User: The target is a helix-turn-helix transcriptional regulator from Priestia: MKEFKLRGKVVRMARILKSIKGRELADRTGISYRYLSKIELEERSVSVRNEFKLIREFRELGISEAELLALTLIVNYQKSEVQ
The starting antibody Fv is: VH: EVQLQQSGAELVKPGASVKLSCTASGFTLTSQYIHWVKQRPEQGLEWIGRIFPYDSITKYDPKFQGKATITADTSSNTAYLQLSSLTSEDTAVYYCARSFADGYWGQGTTLTVSS VL: DIVLTQSQKFMSTSVGDRVSVTCKASQNVNSFLAWYQQKPGQSPKALIYSASNRISGVPDRFTGSGSGTDFTLTISNVQSEDLAEYFCQQSRSTPYTFGGGTKLEIK

Co-folded model of the target and the binder:
Amino acid sequence: MKEFKLRGKVVRMARILKSIKGRELADRTGISYRYLSKIELEERSVSVRNEFKLIREFRELGISEAELLALTLIVNYQKSEVQ
Amino acid sequence: EVQLQQSGAELVKPGASVKLSCTASGFTLTSQYIHWVKQRPEQGLEWIGRIFPYDSITKYDPKFQGKATITADTSSNTAYLQLSSLTSEDTAVYYCARSFADGYWGQGTTLTVSS
Amino acid sequence: DIVLTQSQKFMSTSVGDRVSVTCKASQNVNSFLAWYQQKPGQSPKALIYSASNRISGVPDRFTGSGSGTDFTLTISNVQSEDLAEYFCQQSRSTPYTFGGGTKLEIK
């Protein structure tokens, strides 16, 4: 059961932690590099389809859904504290 | 429990086609990559391809282009591997697997192509 | 295609020993390397993903290490049930590929 919405900022953080380039992640997911770049900058939201693809690819890269949730909570908490 | 249940052994003649199935229980296929792998004793394990059932987008090893067709039916929670124009080289055990990172493989389906 | 080479096709060891199975990739695969165990008559079972992450339920005597091109699966305190063939597998790029396997015999 999914307990969070995947943020573009988390996508960028997760791929950098695994030393994967944006173009490599784009190739692996089938998401265009330009669109993935906009997702990471949070200029575009992550669709349900792309969220599934990204979550699965991060699992392949060794980042579990629980770890993605932890990153998401940290990002959301930091944003809340700044406001 | 997470399980991948594969269809039973097949004995088929050269030139025919066969469709192997892989049914998931304990999880929904829709959000998972499903991979197909061929195993022969002398040639080891060979990745055939994968499907992302949500949008049915596939990737294949070029060696299996035209030989293998991977599909999925999310309503029945089942993935399929179709093999066409069968030859003796297609005799093997075929596995489906969820994500290589989580350890769930089907039990395998033995395909024998014999005249 | 990225070729994975397991230079030792057969290894023999004893209960209680420490053994290391090696895997060398023809190109950098970062950490996108998994290890599988296949016991006679069974389907493969994942042990390690992302080079060093143990799959849930896998005993901690199984340890993965390495990155880039050189990877090792270490089995400490070998048990009789570890009789199996061990494969590495890369998921850096398609087609995903497997090593040729290492058969472990327990004396």
């Amino acid at each position: 059961m999914k307990e969070f919405k995947l943020r573009g900022k988390v996508v960028r953080m997760a791929r950098i932690l695994k030393s994967i380039k944006g173009r490599e992640l784009a190739d692996r997911t089938g998401i265009s590099y330009r669109y993935l770049s906009k997702i990471e900058l949070e200029e575009r939201s992550v669709s349900v389809r792309n969220e599934f693809k990204l979550i699965r690819e991060f699992r392949e890269l060794g980042i579990s859904e629980a770890e993605l949730l932890a990153l998401t909570l940290i990002v959301n908490y930091q944003k809340s504290e700044v406001q | 429990e997470v399980q991948l249940q594969q269809s039973g052994a097949e004995l088929v003649k050269p030139g025919a086609s066969v469709k192997l199935s892989c049914t998931a229980s304990g999880f929904t296929l829709t959000s998972q990559y499903i991979h197909w792998v061929k195993q022969r004793p002398e040639q080891g394990l060979e990745w055939i391809g994968r499907i992302f059932p949500y949008d049915s987008i596939t990737k294949y090893d070029p060696k299996f282009q035209g030989k293998a067709t991977i599909t999925a039916d999310t309503s029945s929670n089942t993935a399929y591997l179709q093999l066409s124009s069968l030859t003796s080289e297609d005799t093997a055990v075929y596995y489906c697997a969820r994500s290589f990172a989580d350890g769930y493989w089907g039990q395998g389906t033995t395909l024998t192509v014999s005249s | 295609d990225i070729v994975l080479t397991q230079s030792q096709k057969f290894m023999s060891t004893s209960v209680g020993d420490r053994v290391s199975v090696t895997c060398k990739a023809s190109q950098n695969v970062n950490s996108f390397l998994a290890w599988y165990q296949q016991k006679p008559g069974q389907s493969p079972k994942a042990l390690i993903y992302s080079a060093s992450n143990r799959i849930s339920g896998v005993p901690d005597r199984f340890t993965g290490s390495g990155s880039g091109t050189d990877f090792t699966l270490t089995i400490s305190n070998v048990q009789s049930e570890d009789l199996a063939e061990y494969f590495c597998q890369q998921s850096r790029s398609t087609p995903y590929t497997f090593g040729g396997g290492t058969k472990l015999e327990i004396k």
What is the site like?

Model: It is mostly helical and highly charged, spanning parts of target K18 to G30 and R49 to S64. All structures and outcomes here are predictions, with no binding measurements behind them. H: and L: mark the antibody's heavy and light chains, each numbered sequentially; unprefixed residues are the target's. Each round modifies the template, the best design so far, which initially has no reliable pose.

User: What does H:F52->W do?

Model: It ranks lower. This CDR-H2 replacement enlarges an aromatic ring, but neither version docks convincingly, so contacts cannot explain the result.

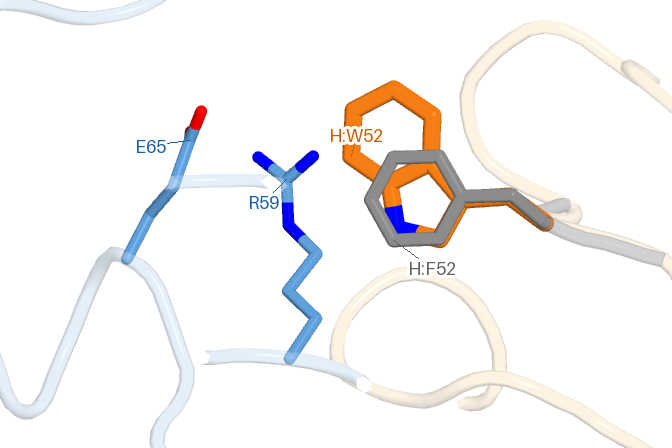
H:F52->W near target R59 and E65, with the old side chain gray, the new one orange and target residues blue. In every panel, a dashed line is a polar contact in that particular model; the discussion ignores those that don't recur across predictions.

User: And H:Y54->H, in the same loop?

Model: It comes out behind in the prediction. With the smaller, more polar ring, the pose remains uncertain.

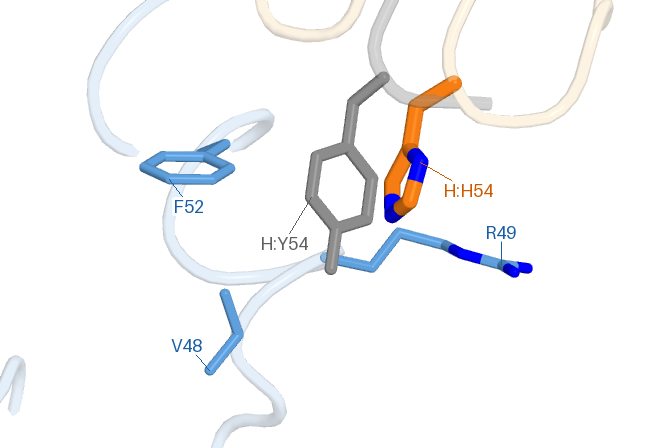
H:Y54->H near target V48, R49 and F52.

User: What about L:N53->Y?

Model: This is computed to be unfavorable. Trading an amide for an aromatic in CDR-L2 yields no dependable interface to interpret.

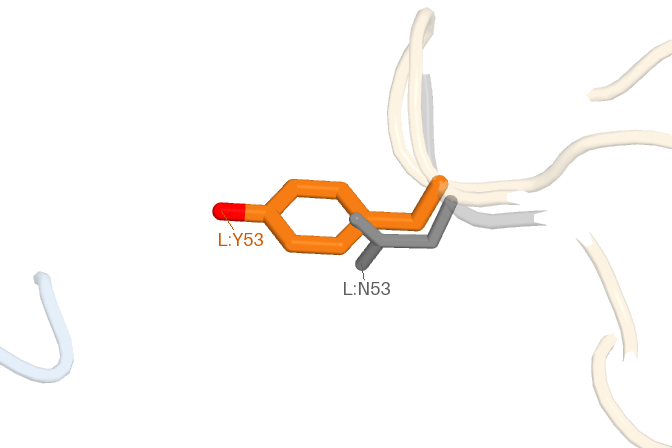
L:N53->Y, with no target residue close enough to draw.

User: How does H:Y33->D fare?

Model: It ranks below the template, still the starting design. An acid replaces a CDR-H1 ring, and the binding mode stays unresolved.

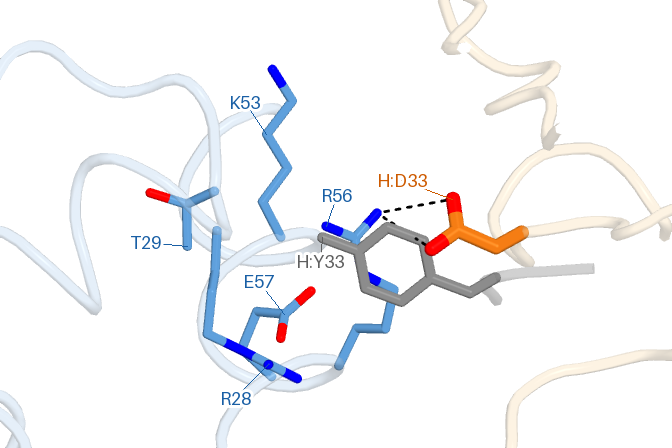
H:Y33->D with target R28, T29, K53, R56 and E57.

User: Suppose we combine H:S31->Y + H:R50->D.

Model: The ranking is essentially unchanged, so the template stays. A pose does emerge: H:Y31 in CDR-H1 rests against target F52 and hydrogen-bonds to R56 through its backbone, while H:D50 in CDR-H2 finds no consistent partner. Their separate effects are unknown.

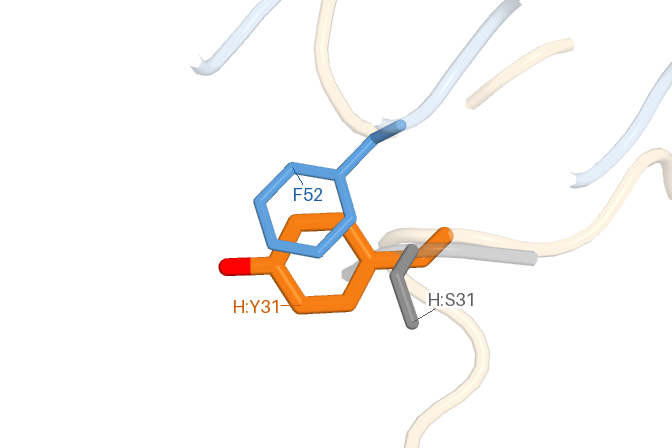
H:S31->Y beside target F52.

User: And H:S31->F alone?

Model: The modelled interface improves, and this becomes the template. Where the serine version had no settled pose, H:F31 lies against target V48 and F52, with a backbone hydrogen bond to R56. The ring probably anchors the loop on this hydrophobic patch.

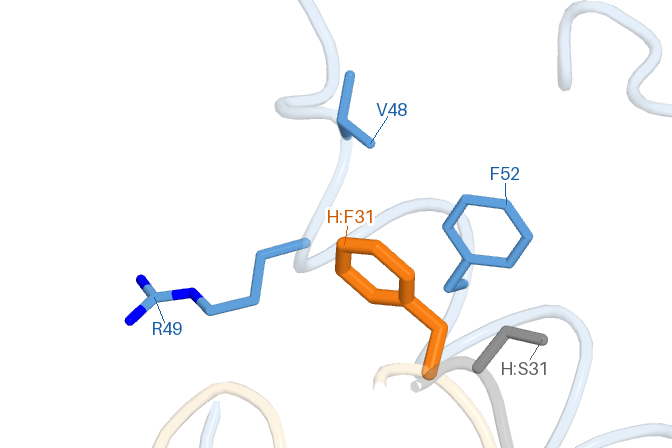
H:S31->F with target V48, R49 and F52.

User: What happens with H:F31->Q?

Model: Predicted affinity falls. Glutamine keeps the contacts with target F52 and R56 but loses V48. H:F52 and H:Y54 gain packing against target F52, while L:Y96 loses its hydrogen bond to E60. A polar amide seems to suit the patch less well than phenylalanine.

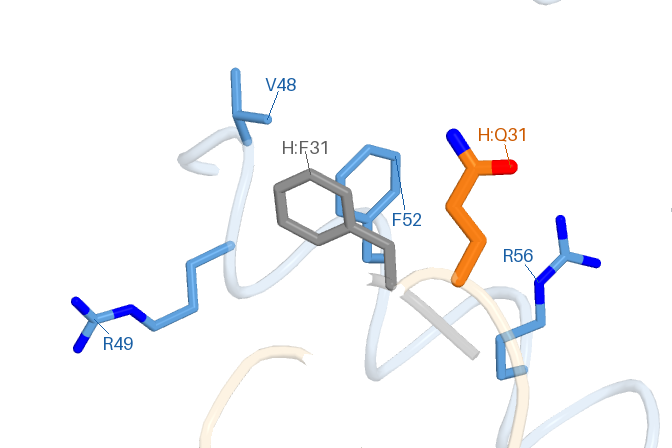
H:F31->Q with target V48, R49, F52 and R56.

User: What about L:S91->E in CDR-L3?

Model: It ranks far lower. The serine hydrogen-bonds to the backbone of target E60, and its own backbone bonds to R28. With glutamate there is no reliable pose, perhaps because a longer, negative side chain fits poorly beside E60.

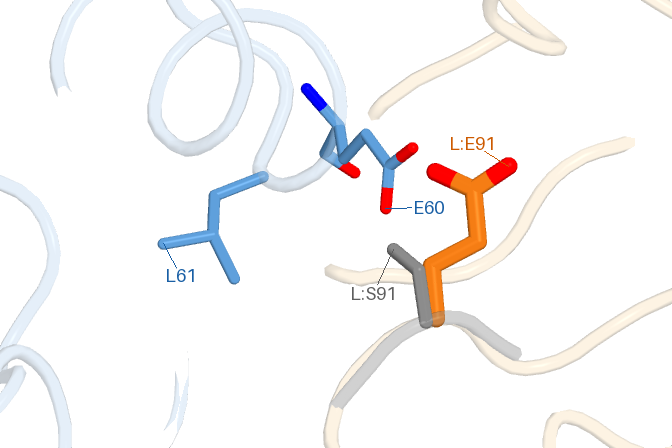
L:S91->E beside target E60 and L61.

User: And H:D102->L + L:R92->Y?

Model: The modelled interface deteriorates sharply. H:D102 in CDR-H3 forms a salt bridge with target R59; L:R92 in CDR-L3 forms one with E24, plus a backbone hydrogen bond to R28. Both charges go and the pose becomes uncertain, though neither replacement can be blamed individually.

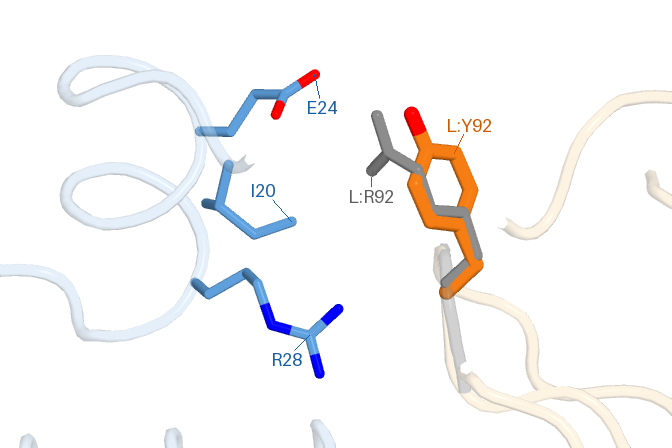
L:R92->Y with target I20, E24 and R28.

User: How about H:D55->L?

Model: Predicted affinity falls steeply. This CDR-H2 aspartate touches target R49 and pairs with K53. Leucine has similar size but no charge, and docking becomes unreliable, suggesting that this basic patch needs an acidic partner.

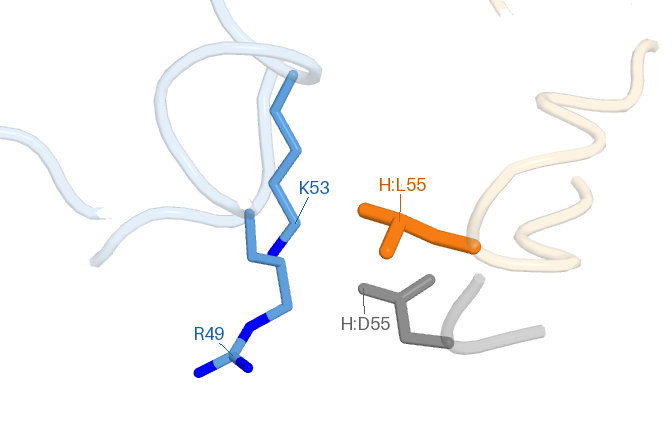
H:D55->L beside target R49 and K53.

User: What comes of H:S99->D + L:S91->Y?

Model: The pair comes out far behind in the prediction. H:S99 in CDR-H3 only grazes target R59 and E60, while L:S91 bonds to R28 and E60. Enlarging both serines leaves no trustworthy pose, possibly through crowding around E60.

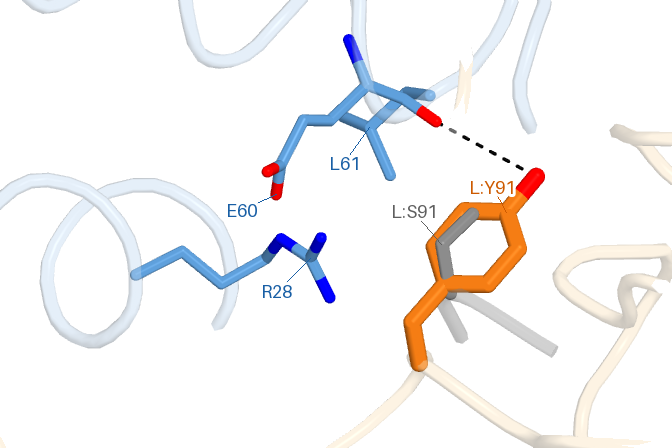
L:S91->Y with target R28, E60 and L61.

User: And the charge reversal H:K59->D?

Model: It is computed to be unfavorable. The CDR-H2 lysine hydrogen-bonds to the backbone of target D27 and leans on R28; aspartate makes no lasting contact. H:F31 and H:Q32 also lose contacts with R56, and H:A101 its packing on R59. Lysine's reach and positive charge likely suit the acidic D27 neighborhood.

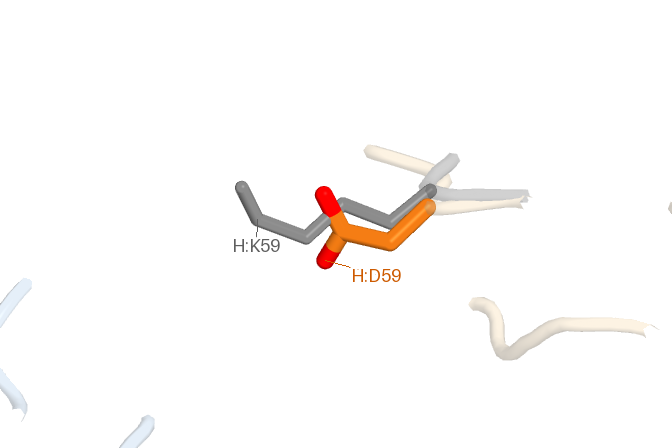
H:K59->D, with no target residue close enough to draw.

User: What does H:A101->P do in CDR-H3?

Model: It ranks higher and is carried forward. Proline retains alanine's packing against target R59 but not its backbone hydrogen bond. H:F100 gains a backbone bond to E60, and L:Y49 meets R59. L:S50 switches its hydrogen bond from K18 to the G62 backbone, and H:D55 leaves R49. Proline may stiffen the loop in a useful shape.

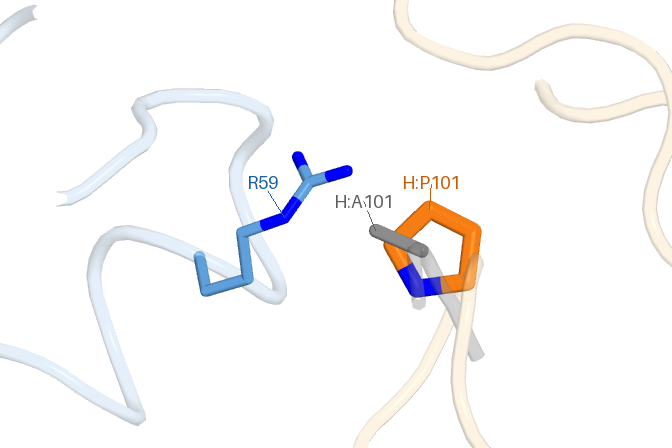
H:A101->P beside target R59.

User: How does H:R50->K + L:S91->Y compare?

Model: The modelled interface deteriorates. H:R50 forms salt bridges with target E57 and E60 and bonds to the R28 backbone, despite that residue's like charge. Lysine keeps E57 and R28 but loses E60, as does L:Y91, and H:H35 also loses its E60 bond. New CDR-H2 packing on R49, F52 and R56 apparently cannot compensate, though the two replacements' effects are entangled.

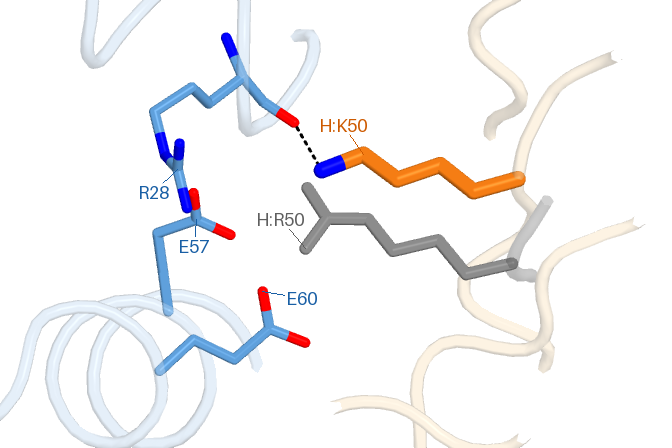
H:R50->K with target R28, E57 and E60.

User: And H:Q32->E + L:T94->F?

Model: Predicted affinity rises, making this the new template. In CDR-H1, glutamine's hydrogen bond to target R56 gives way to salt bridges with R56 and R59. In CDR-L3, phenylalanine lies against R28, where threonine had no regular partner. H:D55 regains R49, and L:S50 switches its bond back to K18. Acids and aromatic rings both suit arginine, so either replacement, or both, could be responsible.

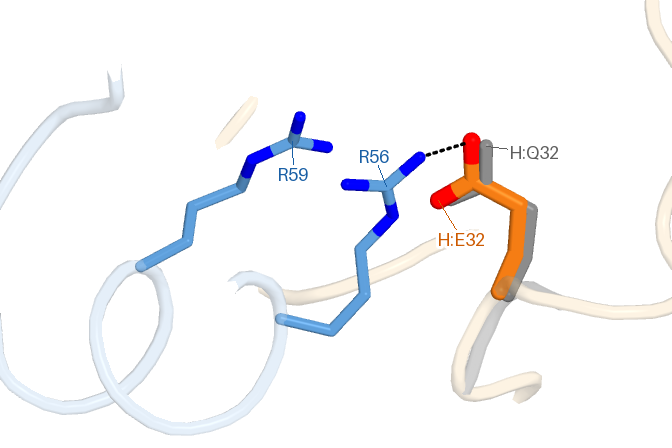
H:Q32->E beside target R56 and R59.

User: What about H:S99->D by itself?

Model: It comes out behind in the prediction. The serine only brushes target R56, R59 and E60, whereas aspartate forms a salt bridge with R59. However, H:F100 loses its backbone bond to E60 and H:Y33 its packing on K53. The added charge seems to disturb more than it contributes.

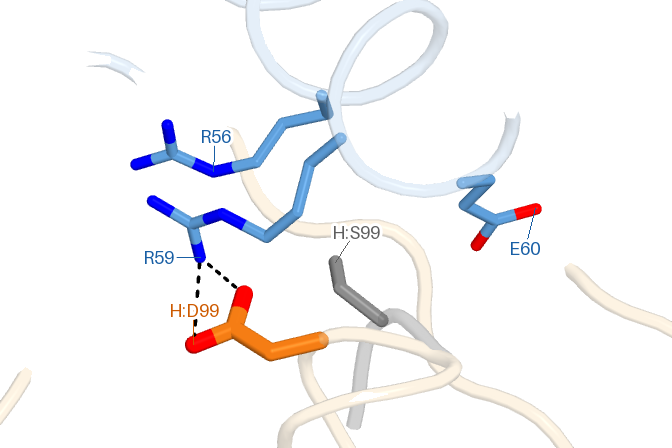
H:S99->D with target R56, R59 and E60.

User: And L:S91->Y by itself?

Model: It ranks lower. Tyrosine presses against target E60 and L61, and H:P101 gains contact with E60, but both of the serine's hydrogen bonds disappear. L:R92 and H:K59 also lose contacts with R28, and H:D55 with R49. As with glutamate, the extra bulk appears to disrupt a close polar fit.

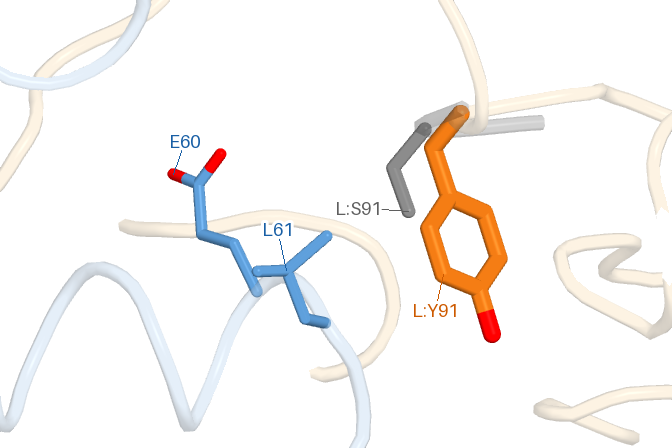
L:S91->Y beside target E60 and L61.

User: Which design is best overall?

Model: The one carrying H:S31->F + H:Q32->E + H:A101->P + L:T94->F. It ranks far higher than the start, with a confidently predicted interface: VH: EVQLQQSGAELVKPGASVKLSCTASGFTLTFEYIHWVKQRPEQGLEWIGRIFPYDSITKYDPKFQGKATITADTSSNTAYLQLSSLTSEDTAVYYCARSFPDGYWGQGTTLTVSS VL: DIVLTQSQKFMSTSVGDRVSVTCKASQNVNSFLAWYQQKPGQSPKALIYSASNRISGVPDRFTGSGSGTDFTLTISNVQSEDLAEYFCQQSRSFPYTFGGGTKLEIK

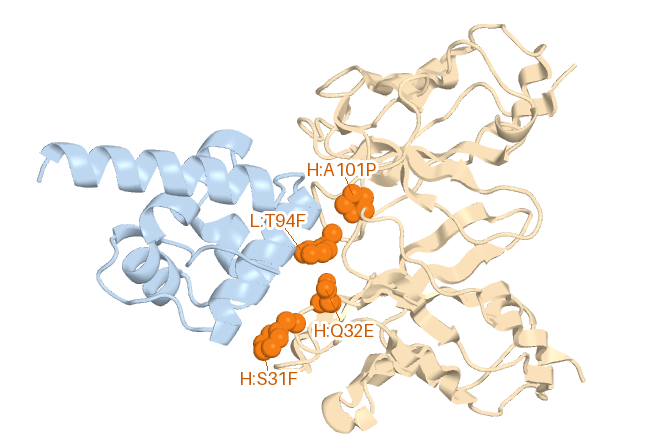
The final complex, with the target pale blue, the binder pale orange and side chains differing from the start as orange spheres.

User: So what does this target want from a binder?

Model: The predictions favor a hydrophobic ring at H:31 against target F52, proline at H:101 and a small serine at L:91. They favor acids facing the basic residues: H:D55 for K53, H:E32 for R56 and R59, and H:D102 for R59. Positive side chains meet the acidic ones: H:R50 for E57 and E60, H:K59 for D27, and L:R92 for E24. L:F94 covers R28, while H:Y33, H:H35 and L:Y96, along with the H:F100 backbone, complete the hydrogen bonding around E57 and E60. Support for H:E32, L:F94, H:R50, H:D102 and L:R92 comes only from paired replacements.

The predictions argue against stripping or reversing those paired charges, enlarging L:S91, or adding an acid at H:99. A new contact can be a poor trade when it costs the hydrogen bonds around target E60.